Designing a minibinder against a Myxococcales acyl-CoA thioesterase

An exposed strand needs backbone hydrogen-bond partners, while nearby aromatic side chains need nonpolar cover. This site on an acyl-CoA thioesterase from a Myxococcales bacterium posed both problems for an 85-residue minibinder. All structures and outcomes here are model predictions, plausible but untested by experiment.

Target: MPLRDSSDSTSSPHRDGPGLCAVRRVEVSWGDCDASGIVFYPRYYAWFDECTHALLAGVGLGHDVLRERYRLTGAPLVQAAARFRSPATYGDTLLATSRVARVGSRSFTVEHRLAIGDRGVVEGEETRVWAEATGSSPPSLRAVAIPDDVRALLLGA

Starting binder: KVKVKVSDDIEIEVEKADEDDDDEVEVTIRFKGGHPFKKLVKDLLKKLSKKHLKKLKKKAKKEGISIERVFALLGGGFELDVEED

Predicted complex (target, then binder):
């Protein structure tokens, strides 16, 4: 068993330290599944996206705030991955644990674990960019530095 | 470990999770995009092509990985889309 030792009294912003975290229940319905009642894999990515936005909303970064205060349309994805451990089926209740794992200058990574009791179903990772909508129709996106107040919320301060 | 590139932006990786059990597999699907989210969401809703599924099946067989287990993890009835040799 590893011992928890005191670290240095000084610290830089943590990239891998404890960040914003939340737990959410997800119910598997017919629309999530193939004809055999097994969840079709793209649905897990949609759940990751929903979980990320719920995580942000829980600290006051709901869709309307992001749009109106920060000119964002939803913290666009630039990379996503899912590791599939076991299937989920119609009628299952998944417990989704989501955590901000890293915060860069203009991007952040959210990790997700969906499970049924002790059985892991899928582990997800999303890298998202802090991008402002600019210009006219269609608007373009420009990555900008994460505002200090947003950065503090993502780090769990 | 088996990797199949479906496109420049999408890769499937399959490996044994337990060396002692051929049915203990991990499936990873990665998306990378130069376009933030519309493209990724659209690509997530697509089924994999028969060509790529056949390639995955062939590589998995070579490495002793159960393709049936892989398809069970992904759902979507992929076993019905793969043709015989």
């Amino acid at each position: 068993m590893p011992l928890r030792d005191s670290s240095d009294s000084t610290s830089s912003p943590h990239r891998d330290g404890p960040g914003l975290c939340a737990v959410r229940r997800v119910e598997v319905s017919w629309g999530d599944c193939d004809a055999s009642g097994i969840v079709f894999y793209p649905r897990y990515y949609a759940w990751f996206d929903e979980c990320t936005h719920a995580l942000l909303a829980g600290v006051g970064l709901g869709h309307d705030v992001l749009r109106e205060r920060y000119r964002l349309t939803g913290a666009p994805l630039v990379q996503a991955a899912a590791r599939f451990r076991s299937p989920a089926t119609y009628g299952d209740t998944l417990l989704a644990t989501s955590r901000v794992a890293r915060v860069g200058s203009r991007s952040f990574t959210v990790e997700h674990r969906l499970a049924i009791g002790d059985r892991g179903v899928v582990e997800g990772e999303e890298t998202r960019v802090w991008a402002e909508a600019t210009g006219s129709s269609p608007p373009s996106l420009r990555a900008v530095a994460i505002p200090d107040d947003v950065r503090a919320l993502l780090l769990g301060a | 470990k088996v990797k199949v590139k479906v496109s420049d932006d999408i890769e499937i990786e399959v490996e044994k999770a337990d060396e002692d059990d051929d049915d203990e597999v991990e499936v990873t699907i990665r998306f990378k995009g130069g376009h933030p989210f519309k493209k990724l969401v659209k690509d997530l809703l697509k089924k994999l092509s028969k060509k790529h599924l056949k390639k995955l099946k062939k590589k998995a067989k070579k490495e002793g990985i159960s393709i049936e287990r892989v398809f069970a993890l992904l759902g979507g009835g992929f076993e019905l889309d793969v043709e015989e040799d």

Initially, the binder's third strand paired with target A80, A82 and F84, while its helices covered target F40, Y41, P42 and Y45. Each round was compared with the working design, the best one up to that point.

1. There was reason to expect that R30->E, G34->L, H35->A and L48->F together made binding much stronger. E30 kept the contact with target A81 and added a hydrogen bond to target Q79. In the loop, L34 reached target P76 and A35 formed a backbone hydrogen bond with target L77, while position 48 still only grazed target Y41. Longer backbone pairing may have helped, though no substitution was isolated. All four were carried forward.

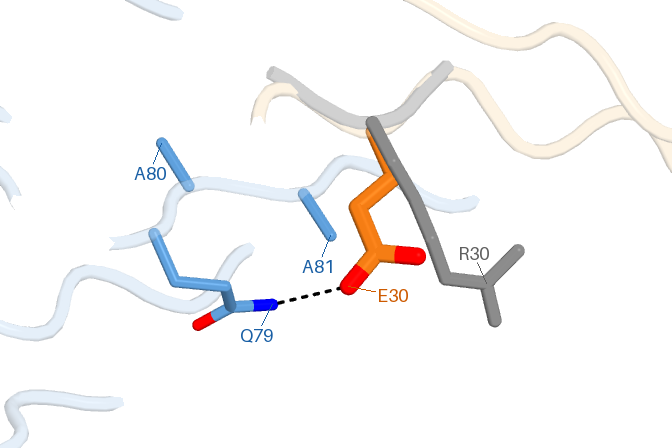
R30->E beside target Q79, A80 and A81, with the old side chain gray, the new one orange and target residues blue. Here and below, any dashes link polar atoms that lie close in one sampled model; the text goes by what most predictions agree on, which may be fewer bonds.

2. With G33->N, the binder was expected to bind much less tightly. Glycine had made a backbone hydrogen bond with target V78, whereas asparagine found no lasting contact. Glycine probably allowed a backbone shape needed at the end of the strand.

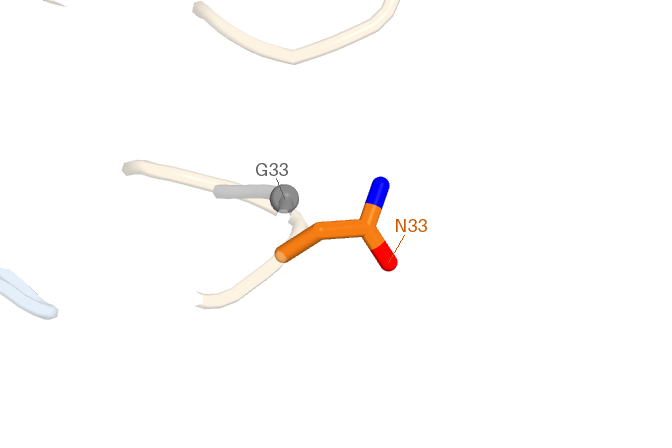
G33->N, with the old binder laid onto the new pose and no target residue near enough to draw.

3. When G75->A was made, predicted binding went down sharply. Glycine had lain lightly against target D34, I38, V39 and F40. Alanine packed against that phenylalanine, but binder L44 lost its hydrogen bond to target Y41, suggesting that even a methyl group disturbed the fit.

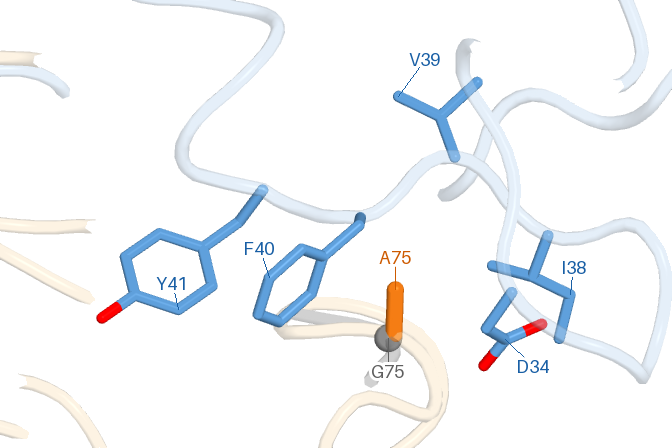
G75->A beside target D34, I38, V39, F40 and Y41.

4. For predicted binding, L44->F was strongly detrimental. Leucine had nestled among target Y41, P42 and Y45, with a backbone hydrogen bond to Y41. Phenylalanine kept only the packing against Y41, so a flat ring apparently fitted worse than a branched chain.

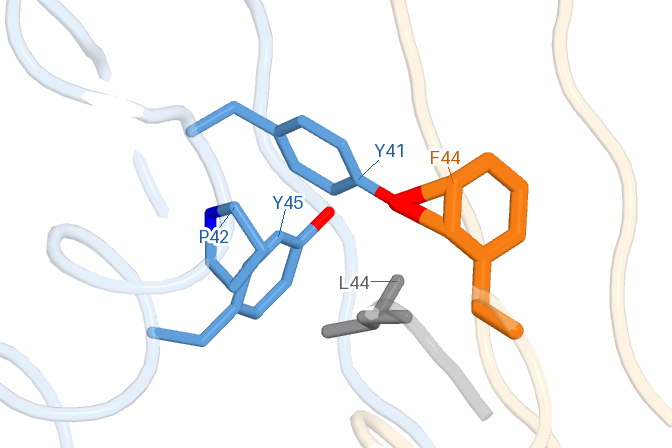
L44->F beside target Y41, P42 and Y45.

5. There was reason to expect much weaker binding from V27->Q, L40->I, L44->Y and L74->Y. The original residues had covered target F84, L77 and the patch around Y41. The variant could not be placed reliably, leaving its contacts unknown, although another ring at binder position 44 was a plausible contributor.

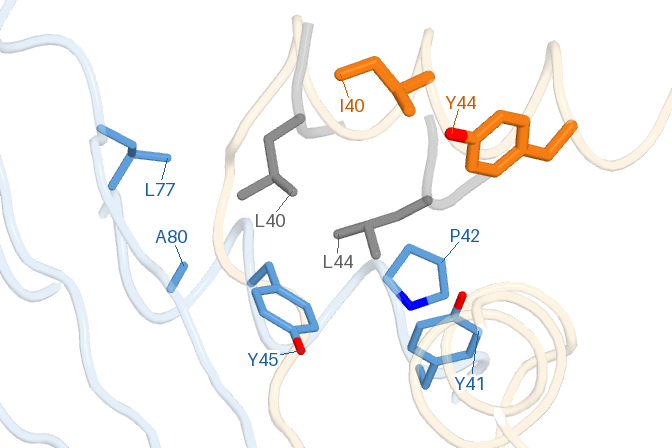
L44->Y and L40->I laid onto the earlier pose, beside target Y41, P42, Y45, L77 and A80.

6. With P36->T, the binder was expected to bind more tightly. Proline had only brushed target P76, and threonine made no stable contact, but binder F31 now settled against target L77, V78 and Q79. Removing proline's constraint may have let the loop adjust. T36 joined the working design.

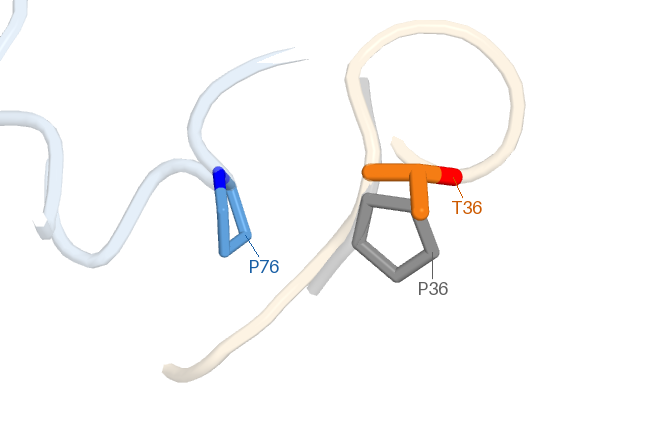
P36->T near target P76.

7. Making F78->T lowered predicted binding. The ring had rested on target F40 and Y41, and threonine held neither. Binder L73 also lost contact with target F84. A small polar residue presumably left this aromatic surface poorly covered.

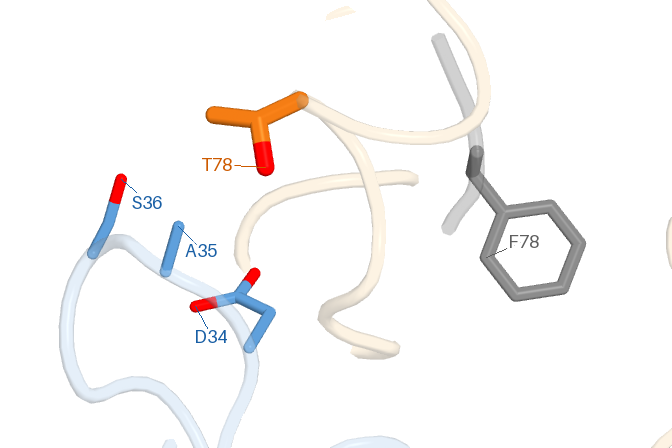
F78->T, with the old binder laid onto the new pose, near target D34, A35 and S36.

8. For modelled binding, E30->K was detrimental. Lysine still touched target A81 but lost the hydrogen bond to target Q79, and binder F31 came away from target L77 and V78. This suggested that glutamate was a useful acceptor for the glutamine's amide.

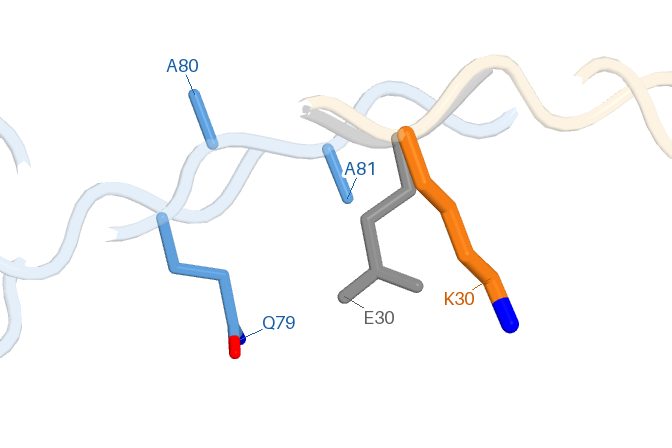
E30->K beside target Q79, A80 and A81.

9. There was reason to expect that I29->V with L34->I made binding much weaker. V29 preserved isoleucine's contacts, including those with target Y41 and F84. I34 lost leucine's hold on target P76, and binder F31 lost its packing along target L77 to Q79. Branching next to the backbone may have strained the loop, but the smaller valine could also have mattered.

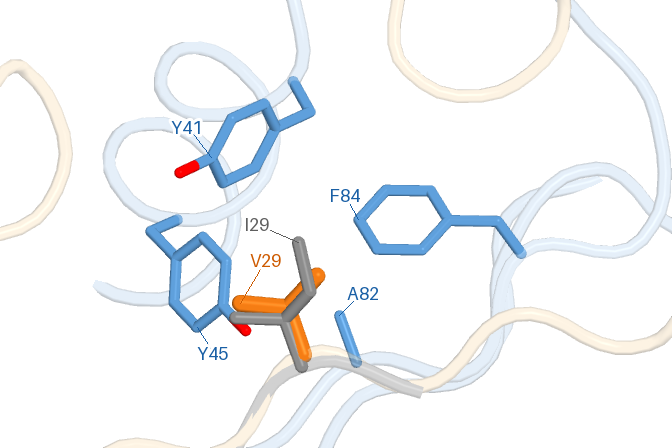
I29->V beside target Y41, Y45, A82 and F84.

10. With L34->F and L45->I, the binder was expected to bind less tightly. F34 still met target P76, whereas I45 kept target P42 but gave up target F40. That lost cover was a possible cause, though it could not be separated from the added bulk in the loop.

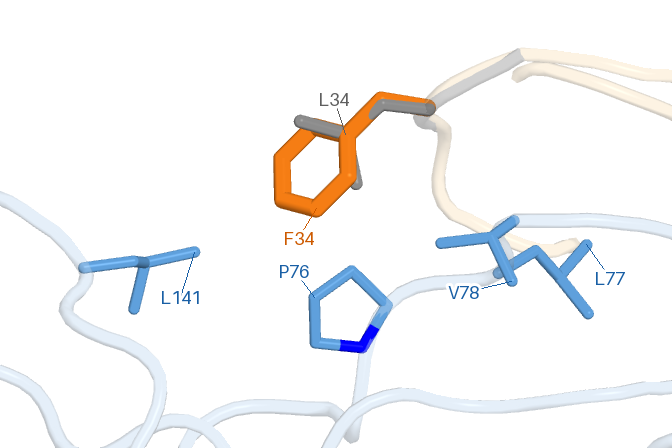
L34->F beside target P76, L77, V78 and L141.

11. When F31->Y and F37->V were made, predicted binding went up. Y31 retained the backbone bond to target A80 but shed the packing along target L77 to Q79. V37 kept target D49 and L77 while releasing target Y45 and A46, which binder L40 and V41 picked up. The smaller residue may have let the helix seat better, though neither substitution was tested alone. Both were kept.

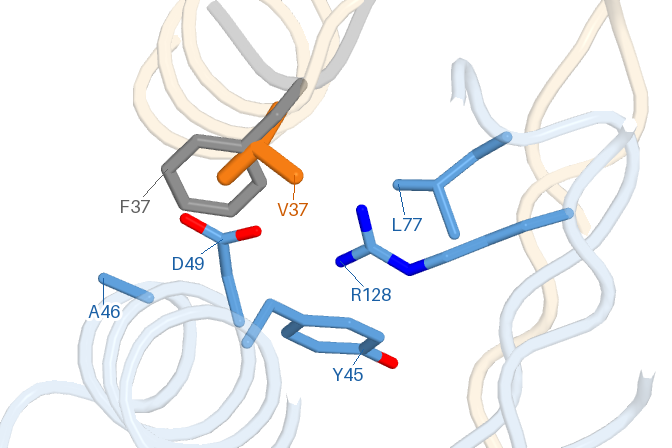
F37->V beside target Y45, A46, D49, L77 and R128.

12. For predicted binding, E26->W with I29->F was detrimental. Tryptophan lay against target R83 and R85 but could not replace glutamate's salt bridges to them. F29 kept isoleucine's partners, while binder L44 lost its hydrogen bond to target Y41. Lost charge pairing was a likely contributor.

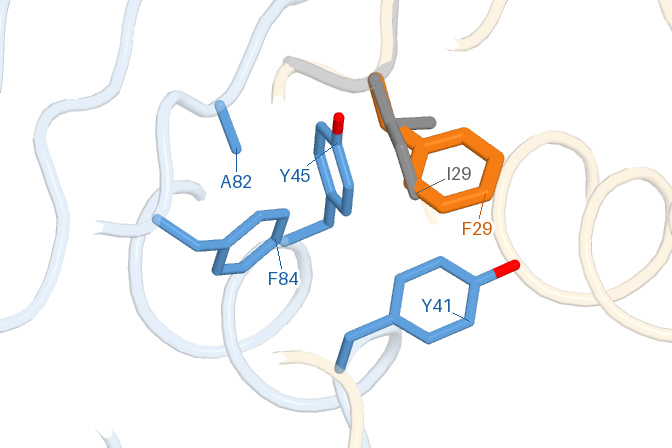
I29->F beside target Y41, Y45, A82 and F84.

13. There was reason to expect far weaker binding from E30->L, Y31->W, A35->K and F48->N. The binder shifted, and L30, K35 and N48 had no steady partners. W31 lay along target L77 to Q79, but the backbone bonds to target L77, A80 and F84 disappeared. The combination seemed to pull the strand pairing apart.

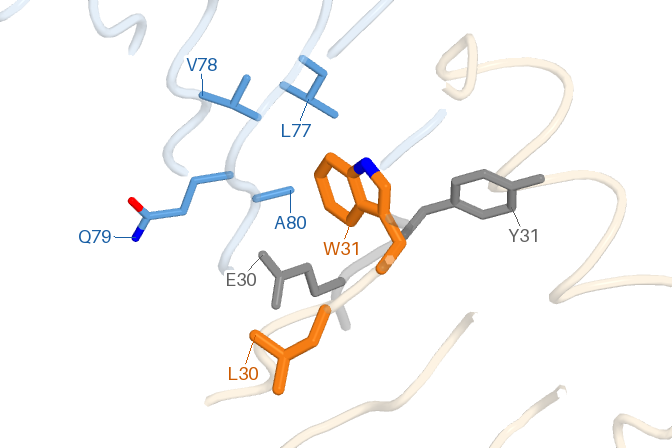
Y31->W and E30->L, with the old binder laid onto the new pose, beside target L77, V78, Q79 and A80.

14. With A35->Y, the binder was expected to bind much less tightly. Both residues made the same backbone bond to target L77, so the contacts did not explain the drop. The loop may simply have favored a small side chain here.

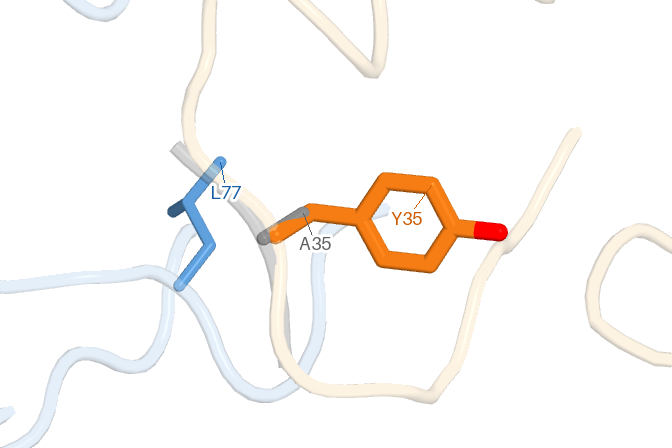
A35->Y beside target L77.

15. Making I29->V, E30->N, K32->R and L40->F sent predicted binding down. V29 added packing against target Y45 and F40 against target L77, while position 32 stayed peripheral. N30 lost the hydrogen bond to target Q79, echoing round 8, and binder L44 lost its bond to target Y41. These losses may have outweighed the extra packing.

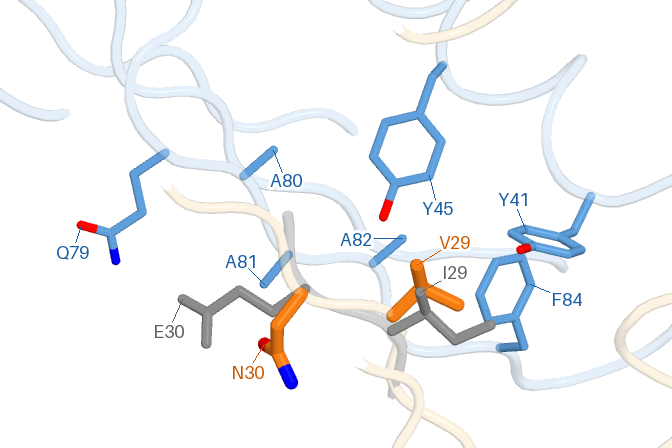
I29->V and E30->N beside target Y41, Y45, Q79 to A82, and F84.

16. For computed binding, the combination of E30->D, A35->M, V37->I and K47->E was strongly detrimental. Aspartate kept the charge but lost target Q79, presumably for lack of reach, and E47 lost lysine's contact with target F40. M35 retained the backbone bond and I37 added target Y45. Bulk at binder position 35 may again have contributed.

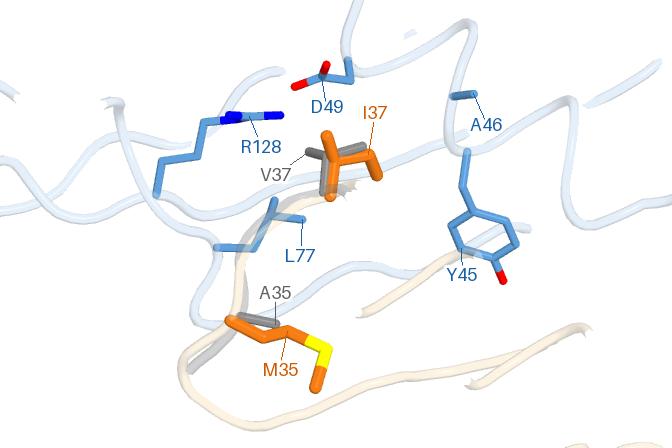
V37->I and A35->M beside target Y45, A46, D49, L77 and R128.

17. There was reason to expect that V41->M with G77->E made binding neither stronger nor weaker. Methionine extended valine's contact with target A46 to target P42 and Y45, while E77 lost glycine's faint touch on target D34. Binder V37 let go of target L77 and binder K47 of target F40, perhaps cancelling the gain. Neither substitution was kept.

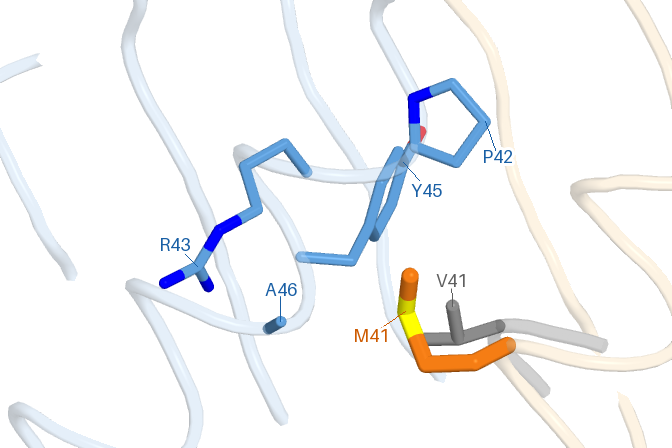
V41->M beside target P42, R43, Y45 and A46.

The best design came from round 11 and was predicted to bind far better than the start. It carried R30->E, F31->Y, G34->L, H35->A, P36->T, F37->V and L48->F.

Final binder: KVKVKVSDDIEIEVEKADEDDDDEVEVTIEYKGLATVKKLVKDLLKKFSKKHLKKLKKKAKKEGISIERVFALLGGGFELDVEED

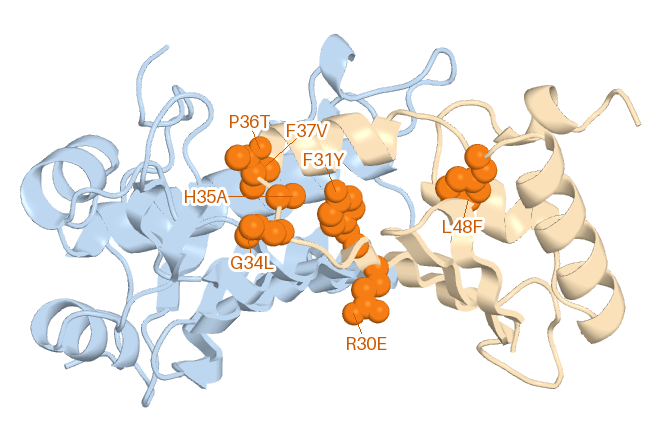
The final complex, with the target pale blue, the binder pale orange and side chains that differ from the start as orange spheres.

Overall, the predictions favored backbone pairing from binder positions 27, 29, 31, 33 and 35 along target L77 to F84. Glutamate suited binder position 26, facing target R83 and R85, and position 30, reaching target Q79. The binder's loop did best with G33, L34, a small A35 and threonine in place of proline at 36. Over the target's aromatic patch, the favored cover was binder I29, L44, L45, L74 and F78, with a compact V37 nearby in combination with Y31. The predictions argued against replacing binder G33 or G75, putting a ring at 35 or 44, trading F78 for a small polar residue, or sacrificing hydrogen bonds and salt bridges for extra nonpolar contact.